# A minibinder for the regulator of nucleoside diphosphate kinase from Caenispirillum bisanense

An arginine on one of the target's strands stood out in the modelled site, because the starting binder reached it through both a backbone hydrogen bond and a salt bridge. The target was the regulator of nucleoside diphosphate kinase from Caenispirillum bisanense, possibly a single domain of it, and the binder was an 84-residue miniprotein.

Target sequence: MTVATRPPVFVTPEDFRRLYTLAEDAERRTPEVAAYLLDELERAQQVPAADLPPDAVGMGSRVTYRDDATGRERSVTLVFPGEESADAGAVSILTPVGAALFGMRPGAAIDWTTPGGQPRTLTVLAVAPPA

Starting binder: SDEIEKAALKIFEKLFGEKPDLIEEVKEGEDIFLIKLKYKDKEVTIFIYDLYLDKDGNLVVEANVRVKTGKIVEYYNLYELIIQ

This is the structural model for those sequences.
């Protein structure tokens, strides 16, 4: 996973601790996603929930993005592992797409290579904060 | 749904080398699927978070797999091609 220059993510202290533990526990089984998340967390600014920027993807955010390879627009909710939901479109932070979306804002794009070696570009179109 | 179960079974066999004991649940959303399976003392959840055709027309399945054995939880990110 190649990371372009990105601003630091904003995260609550509680979510920082949960995400850090999850990423450490995932290092053995999904090392690339875990390493990416740990790097983002080490650059993160911890703020109270009231100070989270509403236009940046955080835990629980609803994200609309375009998959530039297919031209499809998708909406997903970014969740912790164990909270995945097919009918609610809830996608785990411990996936390549989930980790890549974390901290992005409308207009931002990220390039990455799928586990199968296919290049993907995702462009964030809209972010809604958790309900 | 038959194609989604086939994809889940291929992902399962890639990870475990054999078939699951049973498929407990299949939840289908828009291009996102959740399949719960039982395998020995394990609860296995396959979450297909992306499903698309590659340049050769093969179905690409990208999944996150959660394996719970008692209180121990492990996560895998897996990918599978289904040749059409």
């Amino acid at each position: 996973m190649t990371v372009a220059t990105r601003p630091p993510v904003f995260v609550t202290p509680e979510d920082f601790r949960r995400l850090y533990t999850l990423a450490e526990d995932a290092e053995r089984r999904t090392p690339e996603v875990a390493a990416y998340l740990l790097d983002e967390l080490e650059r993160a600014q911890q703020v109270p929930a009231a100070d989270l920027p509403p236009d940046a993807v955080g835990m629980g955010s609803r994200v609309t993005y375009r998959d530039d390879a297919t031209g499809r627009e998708r909406s997903v909710t970014l969740v912790f592992p164990g909270e995945e939901s097919a009918d609610a479109g809830a996608v785990s932070i411990l996936t390549p797409v989930g980790a890549a979306l974390f901290g992005m804002r409308p207009g931002a794009a990220i390039d990455w290579t799928t586990p199968g070696g296919q290049p993907r570009t995702l462009t964030v179109l809209a972010v809604a904060p958790p309900a | 749904s038959d194609e989604i179960e086939k994809a889940a079974l291929k992902i399962f066999e890639k990870l475990f080398g054999e078939k699951p004991d049973l498929i407990e649940e299949v939840k289908e959303g828009e291009d996102i699927f959740l399949i719960k399976l039982k395998y020995k003392d394990k609860e296995v959840t396959i979450f297909i978070y992306d499903l698309y055709l590659d340049k050769d027309g093969n179905l690409v399945v990208e999944a996150n797999v959660r394996v719970k054995t008692g209180k121990i939880v492990e996560y895998y990110n897996l990918y599978e091609l289904i040749i059409q």

All structures and effects on binding were computational predictions, and nothing was measured. Each mutant carried one swap and was compared with the baseline, the best design up to that point.

## L to F at position 34

The binder's L34, on its second strand, only grazed the target's E84 and A86. Taken on its own, L to F appeared to disfavor predicted binding. The phenylalanine brushed only A86, so the larger ring apparently found no extra surface to use.

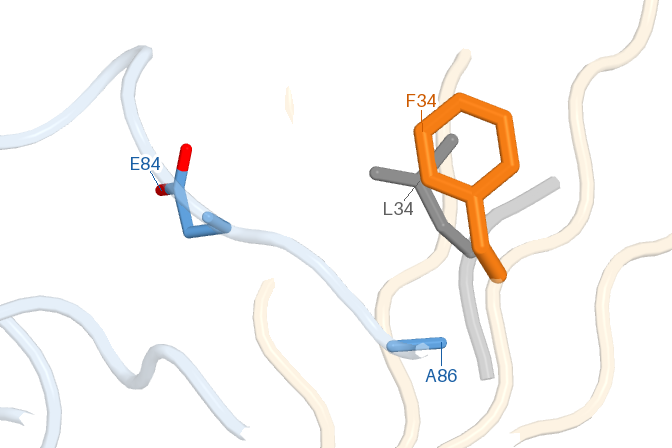
L to F at binder position 34 near the target's E84 and A86, with the old side chain in gray, the new one in orange and target residues in blue. Dashes in these pictures mark polar contacts in a single prediction; the text goes by what most predictions agree on, which may be fewer bonds.

## L to I at position 34

The same leucine, at the margin of the target's E84 and A86, became its isomer. Compared with the baseline, L to I was predicted to reduce affinity sharply. The mutant could not be placed reliably on the target. Such faint contacts did not explain the loss, though leucine's shape may have mattered within the binder.

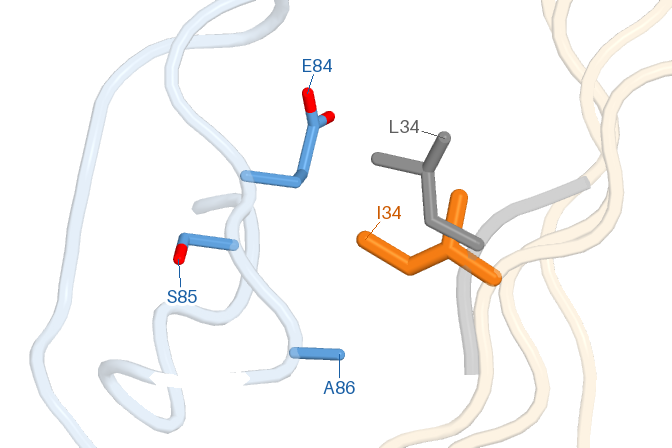
L to I at binder position 34, beside the target's E84, S85 and A86.

## I to Y at position 32

The binder's I32, in a loop, rested against the target's A86 and G89. With I to Y applied, predicted binding fell steeply. No dependable bound arrangement emerged. Alanine and glycine let a neighbor approach close to the backbone, and tyrosine was probably too bulky for that fit.

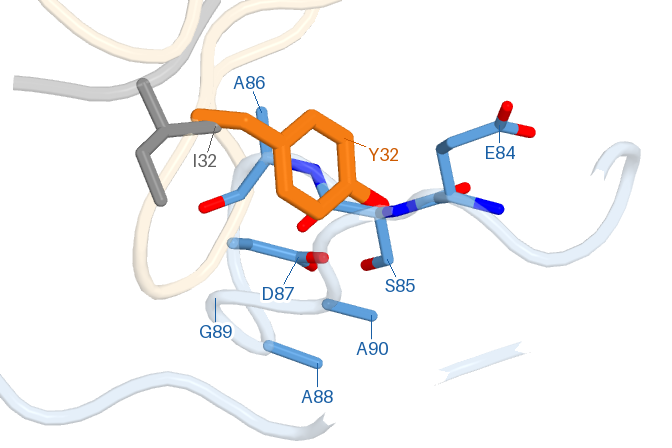
I to Y at binder position 32, overlaid on the earlier design's pose, with the target's E84 through A90.

## D to I at position 31

The binder's D31, in the same loop, formed a salt bridge with the target's R72. D to I greatly loosened the modelled grip, leaving the binder's placement uncertain. A hydrocarbon side chain cannot pair with arginine, which was a likely part of the cost.

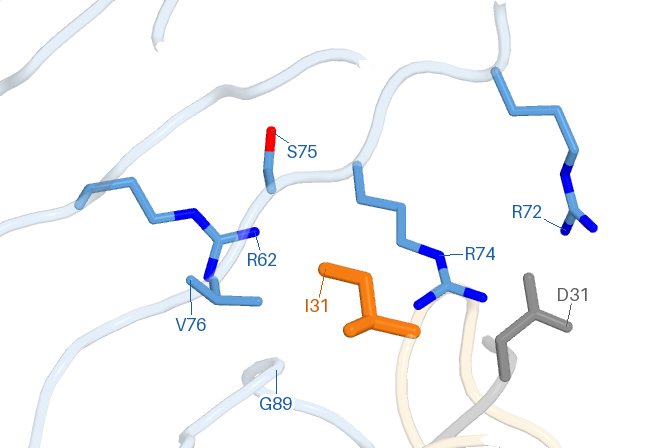
D to I at binder position 31, near the target's R72, R74 and S75.

## Y to S at position 52

The binder's Y52, on its third strand, lay against the target's R120. By itself, Y to S appeared to disfavor computed binding. Serine made no consistent contact, and the binder's F47 lost the target's A90, although the binder's E80 gained a hydrogen bond to the target's T114. Serine was probably too short to replace the ring's surface.

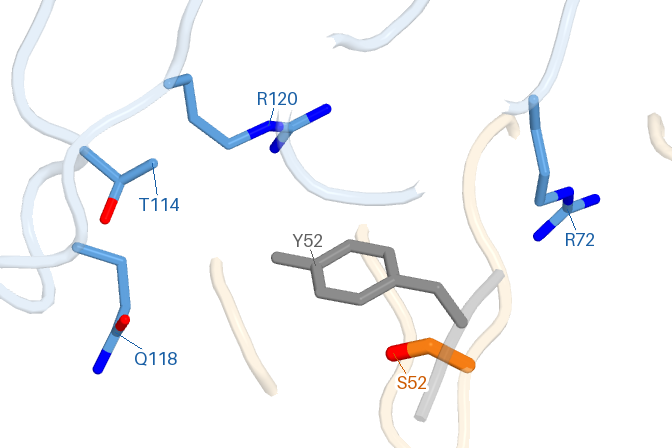
Y to S at binder position 52, with the target's R72, T114, Q118 and R120.

## E to M at position 74

The binder's E74, on its fifth strand, made a salt bridge with the target's R29. Relative to the baseline, E to M was predicted to reduce affinity. Methionine still leaned on R29, and the binder's E80 picked up the target's T114 and G116. These contacts apparently could not make up for the lost charge pair.

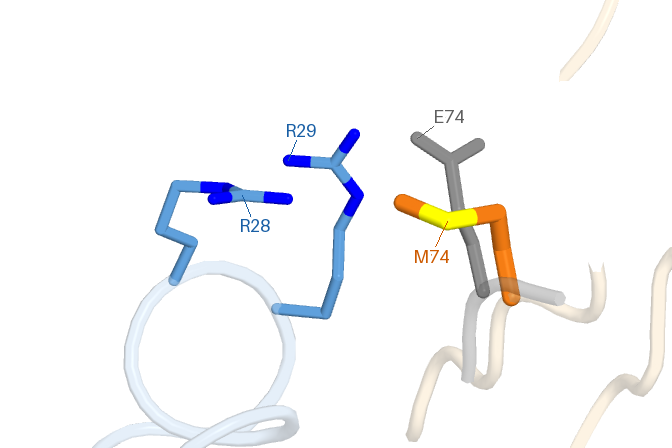
E to M at binder position 74, facing the target's R28 and R29.

## Y to F at position 75

The binder's Y75, also on the fifth strand, sat against the target's P81 and L94. When Y to F was applied, predicted binding went up, and this mutant became the baseline. Phenylalanine kept the same nonpolar partners. The ring seemed sufficient for them, but the contacts did not explain the gain.

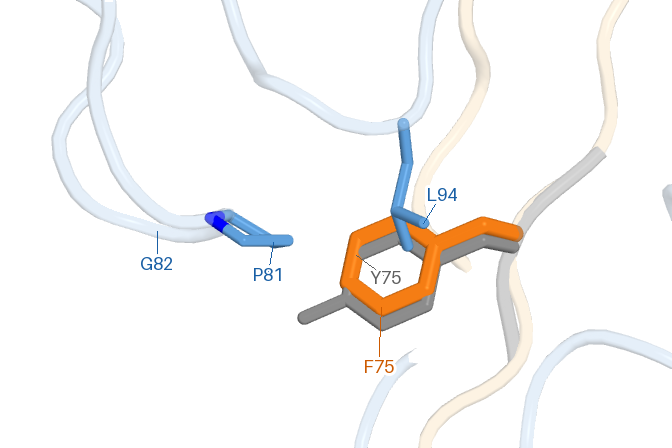
Y to F at binder position 75, with the target's P81, G82 and L94.

## Y to I at position 76

The binder's Y76 both hydrogen-bonded to the target's R29 and lay along it. Y to I weakened the predicted hold considerably. Isoleucine had no lasting contact, and the binder's N77 and Y79 slipped off the target's T30 and G116, respectively. Tyrosine offers arginine a flat face and a polar tip, and losing both plausibly unsettled this stretch.

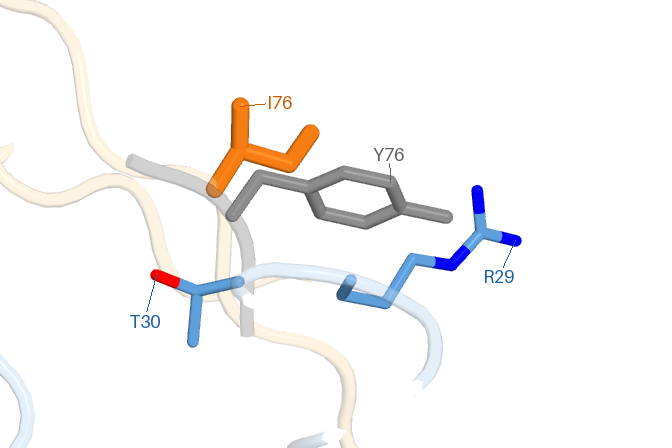
Y to I at binder position 76, beside the target's R29 and T30.

## I to R at position 32

The binder's I32 still covered the target's A86 and G89. Taken alone, I to R appeared to disfavor modelled binding strongly. Arginine kept those contacts and hydrogen-bonded to the backbone of the target's S75, but it brought a positive charge close to the target's R74. Repulsion probably compounded the trouble of fitting a larger residue here.

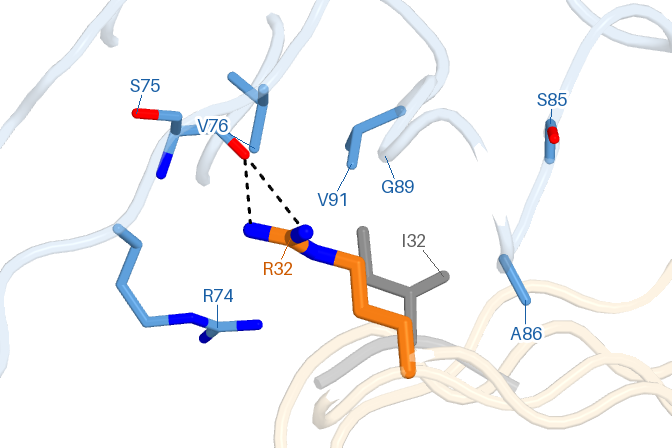
I to R at binder position 32, among the target's R74, S75, A86 and G89.

## D to E at position 31

In this baseline, the binder's D31 paired with the target's R74. D to E was predicted to reduce affinity by a wide margin. Yet glutamate bridged the target's R72 and R74, adding a backbone hydrogen bond and close contact with the latter. The binder's K27 also paired with the target's D87, while the binder's F47 lost the target's V91. The longer acid may have shifted the binder off its nonpolar seat, and the extra salt bridges did not compensate.

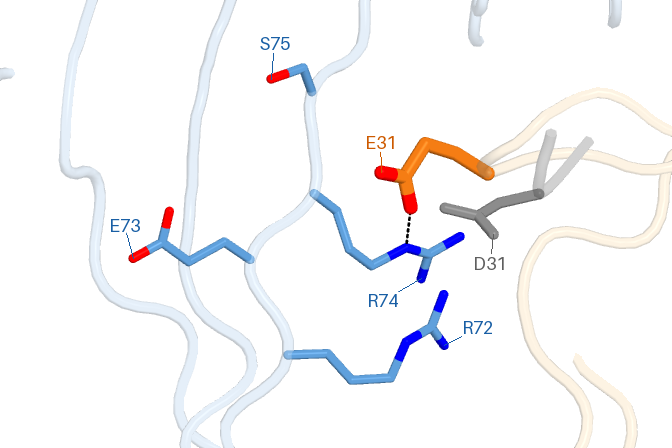
D to E at binder position 31, with the target's R72 through S75.

## Y to F at position 49

The binder's Y49, on the third strand, made a backbone hydrogen bond to the target's R74 and nestled against its V91, T95 and V97. With Y to F in place, computed binding dropped sharply. The model found no trustworthy docking for the mutant. Only a hydroxyl had been removed, and the contacts did not reveal why it mattered.

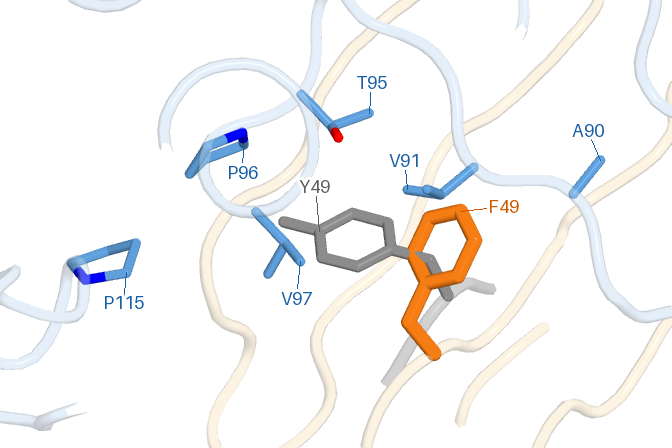
Y to F at binder position 49, near the target's V91, T95, P96 and V97.

## E to A at position 28

The binder's E28, on its first strand, skimmed the target's A86 and D87. E to A left the predicted grip about as it was, and the swap was not kept. Alanine still brushed A86, suggesting that this peripheral side chain contributed little.

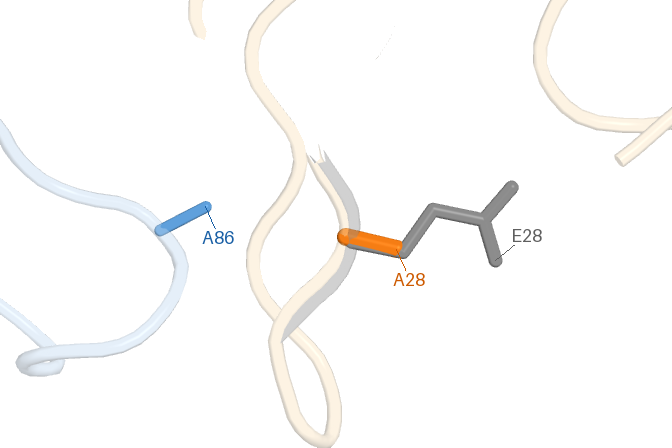
E to A at binder position 28, next to the target's A86.

## I to V at position 32

The binder's I32, against the target's A86 and G89, was shortened by one carbon. On its own, I to V appeared to disfavor predicted binding. Valine kept both partners. Elsewhere, the binder's R66 and N77 gained polar links to the target's E84 and T30, respectively, but the binder's F75 lost the target's L94. With larger residues also faring badly, the spot seemed closely matched to isoleucine.

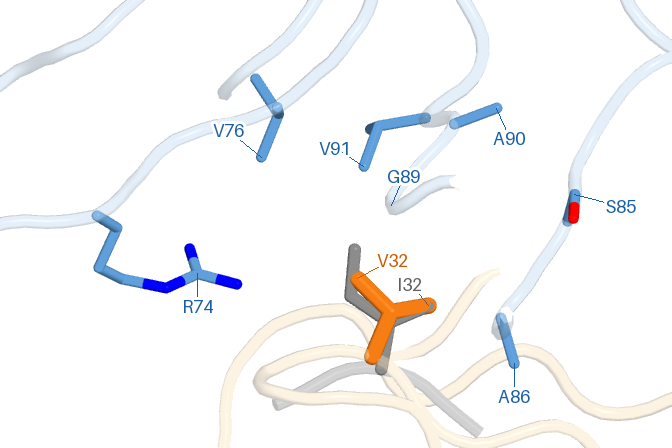
I to V at binder position 32, with the target's V76, A86, G89 and V91.

## D to N at position 50

The binder's D50, on the third strand, formed salt bridges with the target's R72, R74 and R120 while sitting near the target's acidic D67. Compared with the baseline, D to N was predicted to enhance affinity, and it was carried forward. Asparagine gave up the salt bridges but hydrogen-bonded to R74, and the binder's N77 gained a hydrogen bond to the target's T30. Relief from repulsion with D67 probably outweighed the lost attraction.

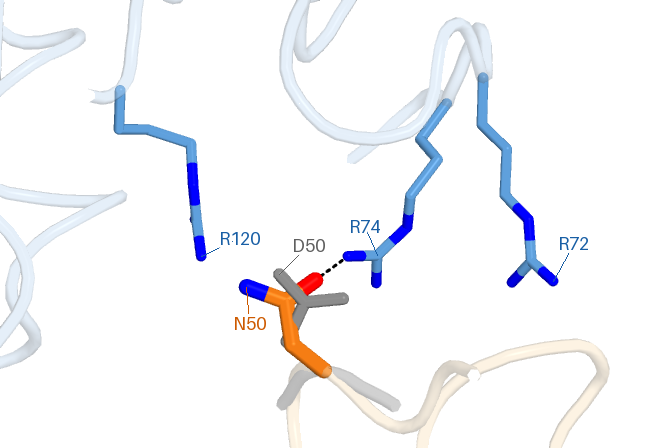
D to N at binder position 50, among the target's R72, R74 and R120.

## F to Y at position 75

The binder's F75 rested on the target's P81 and L94. When F to Y restored the original residue, predicted binding went up, making this mutant the baseline. The partners were again unchanged. Since the opposite swap had also been favored, either the preference depended on the binder's new N50 or it reflected variation in the predictions.

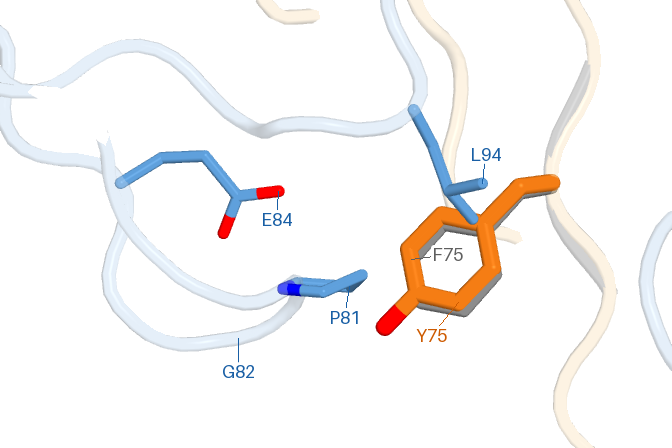
F to Y at binder position 75, with the target's P81, G82, E84 and L94.

## Y to Q at position 49

The binder's Y49 now lay on the target's T95, P96 and V97, with its backbone hydrogen bond to the target's R74. Y to Q loosened the modelled grip. Glutamine kept that bond and T95 but lost P96 and V97. The binder's E74 also lost contacts with the target's R28 and R29, while the binder's N50 and Y79 gained the target's D67 and T114, respectively. Together with the phenylalanine mutant, this suggested that both the ring and its polar tip mattered.

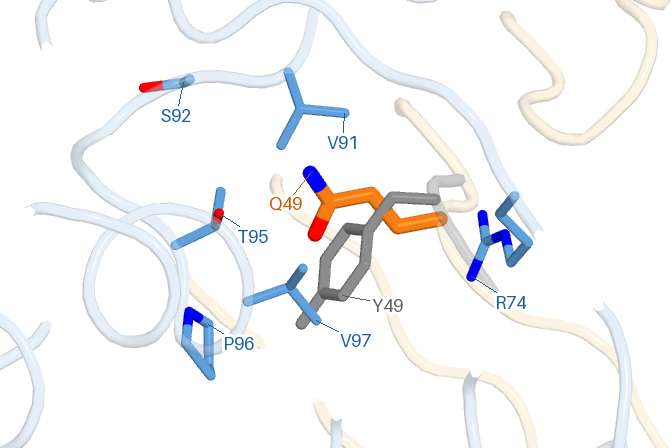
Y to Q at binder position 49, with the target's R74, T95, P96 and V97.

## D to N at position 31

The binder's D31 was paired with the target's R72 in this baseline. In isolation, D to N appeared to disfavor computed binding heavily. Asparagine traded the salt bridge for backbone-mediated hydrogen bonds with the target's R74 and S75. The binder's N50, N64 and Y79 gained the target's D67, E84 and T114, respectively, without rescuing it. Given the isoleucine and glutamate mutants, the position seemed to need aspartate's charge and its short reach.

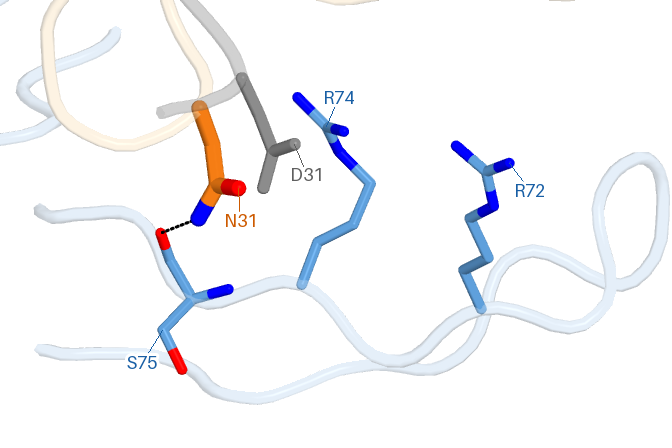
D to N at binder position 31, beside the target's R72, R74 and S75.

## E to V at position 62

The binder's E62, on its fourth strand, held a salt bridge with the target's R120. Against the baseline, E to V was predicted to reduce affinity severely. The mutant's position on the target was no longer well defined. With binder position 50 now neutral, this glutamate may have been an important remaining counter-charge for R120.

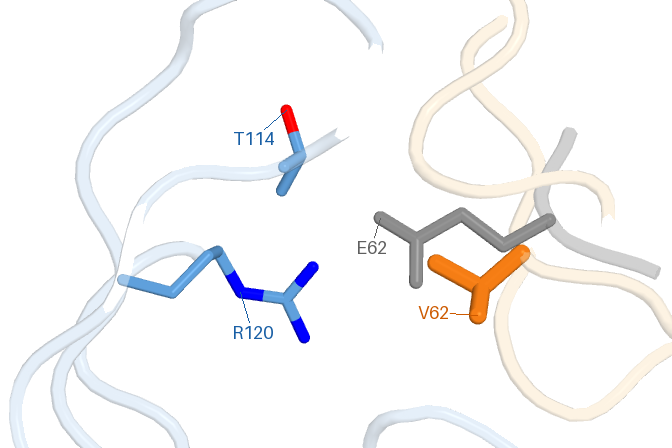
E to V at binder position 62, overlaid on the earlier design's pose, with the target's T114 and R120.

## Y to F at position 52

The binder's Y52 had by now settled against the target's A69 and T70. With Y to F applied, predicted binding stayed roughly flat, and the baseline was retained. Phenylalanine kept both contacts, although the binder's E74 lost its salt bridge to the target's R28. Considering the earlier serine mutant, the ring seemed to matter more than the hydroxyl.

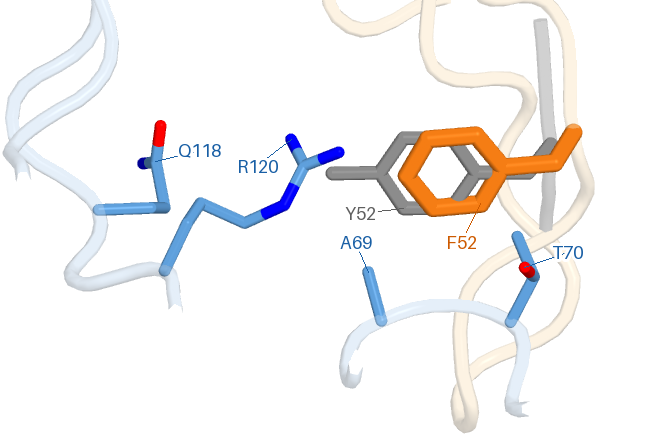
Y to F at binder position 52, with the target's A69, T70, Q118 and R120.

## The final design

The best design was the baseline reached after F to Y at position 75.

Final binder: SDEIEKAALKIFEKLFGEKPDLIEEVKEGEDIFLIKLKYKDKEVTIFIYNLYLDKDGNLVVEANVRVKTGKIVEYYNLYELIIQ

The swaps at position 75 cancelled out, leaving D to N at position 50 as the only difference from the start. The design was nevertheless predicted to bind far better, with a confidently modelled interface.

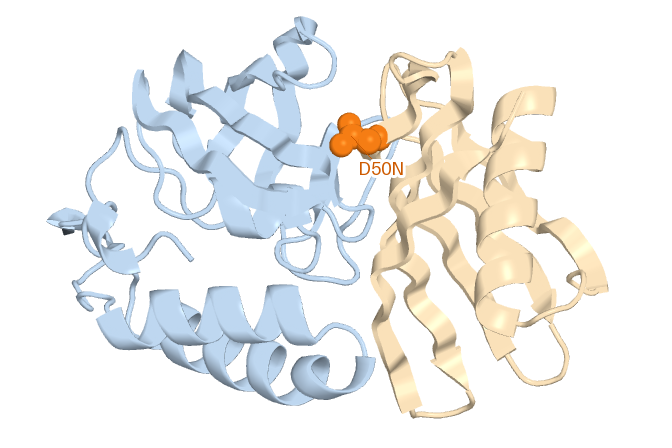
The whole final complex, with the target in pale blue, the binder in pale orange and the side chain at binder position 50, which differs from the start, as orange spheres.

## What the target wanted from a binder

The predictions favored acids at particular places along this arginine-rich site: aspartate at binder position 31 for the target's R72 and R74, glutamate at 62 for the target's R120, and glutamate at 74 for the target's R28 and R29. At binder position 50, close to the target's D67, they preferred neutral asparagine.

They also favored closely fitted nonpolar surfaces. These were isoleucine at binder position 32 over the target's A86 and G89, tyrosine at 49 on the target's T95, P96 and V97, and tyrosine at 76 along the target's R29. Either tyrosine or phenylalanine served at binder positions 52 and 75. Leucine was best left at 34, while 28 tolerated alanine.

The predictions argued against resizing binder position 32 or making it positive, lengthening or neutralizing 31, removing the charge at 62 or 74, dropping the hydroxyl at 49, and losing the rings at 49, 52 or 76. Added polar contacts alone were a poor guide, since several mutants gained them and were still predicted to bind more weakly.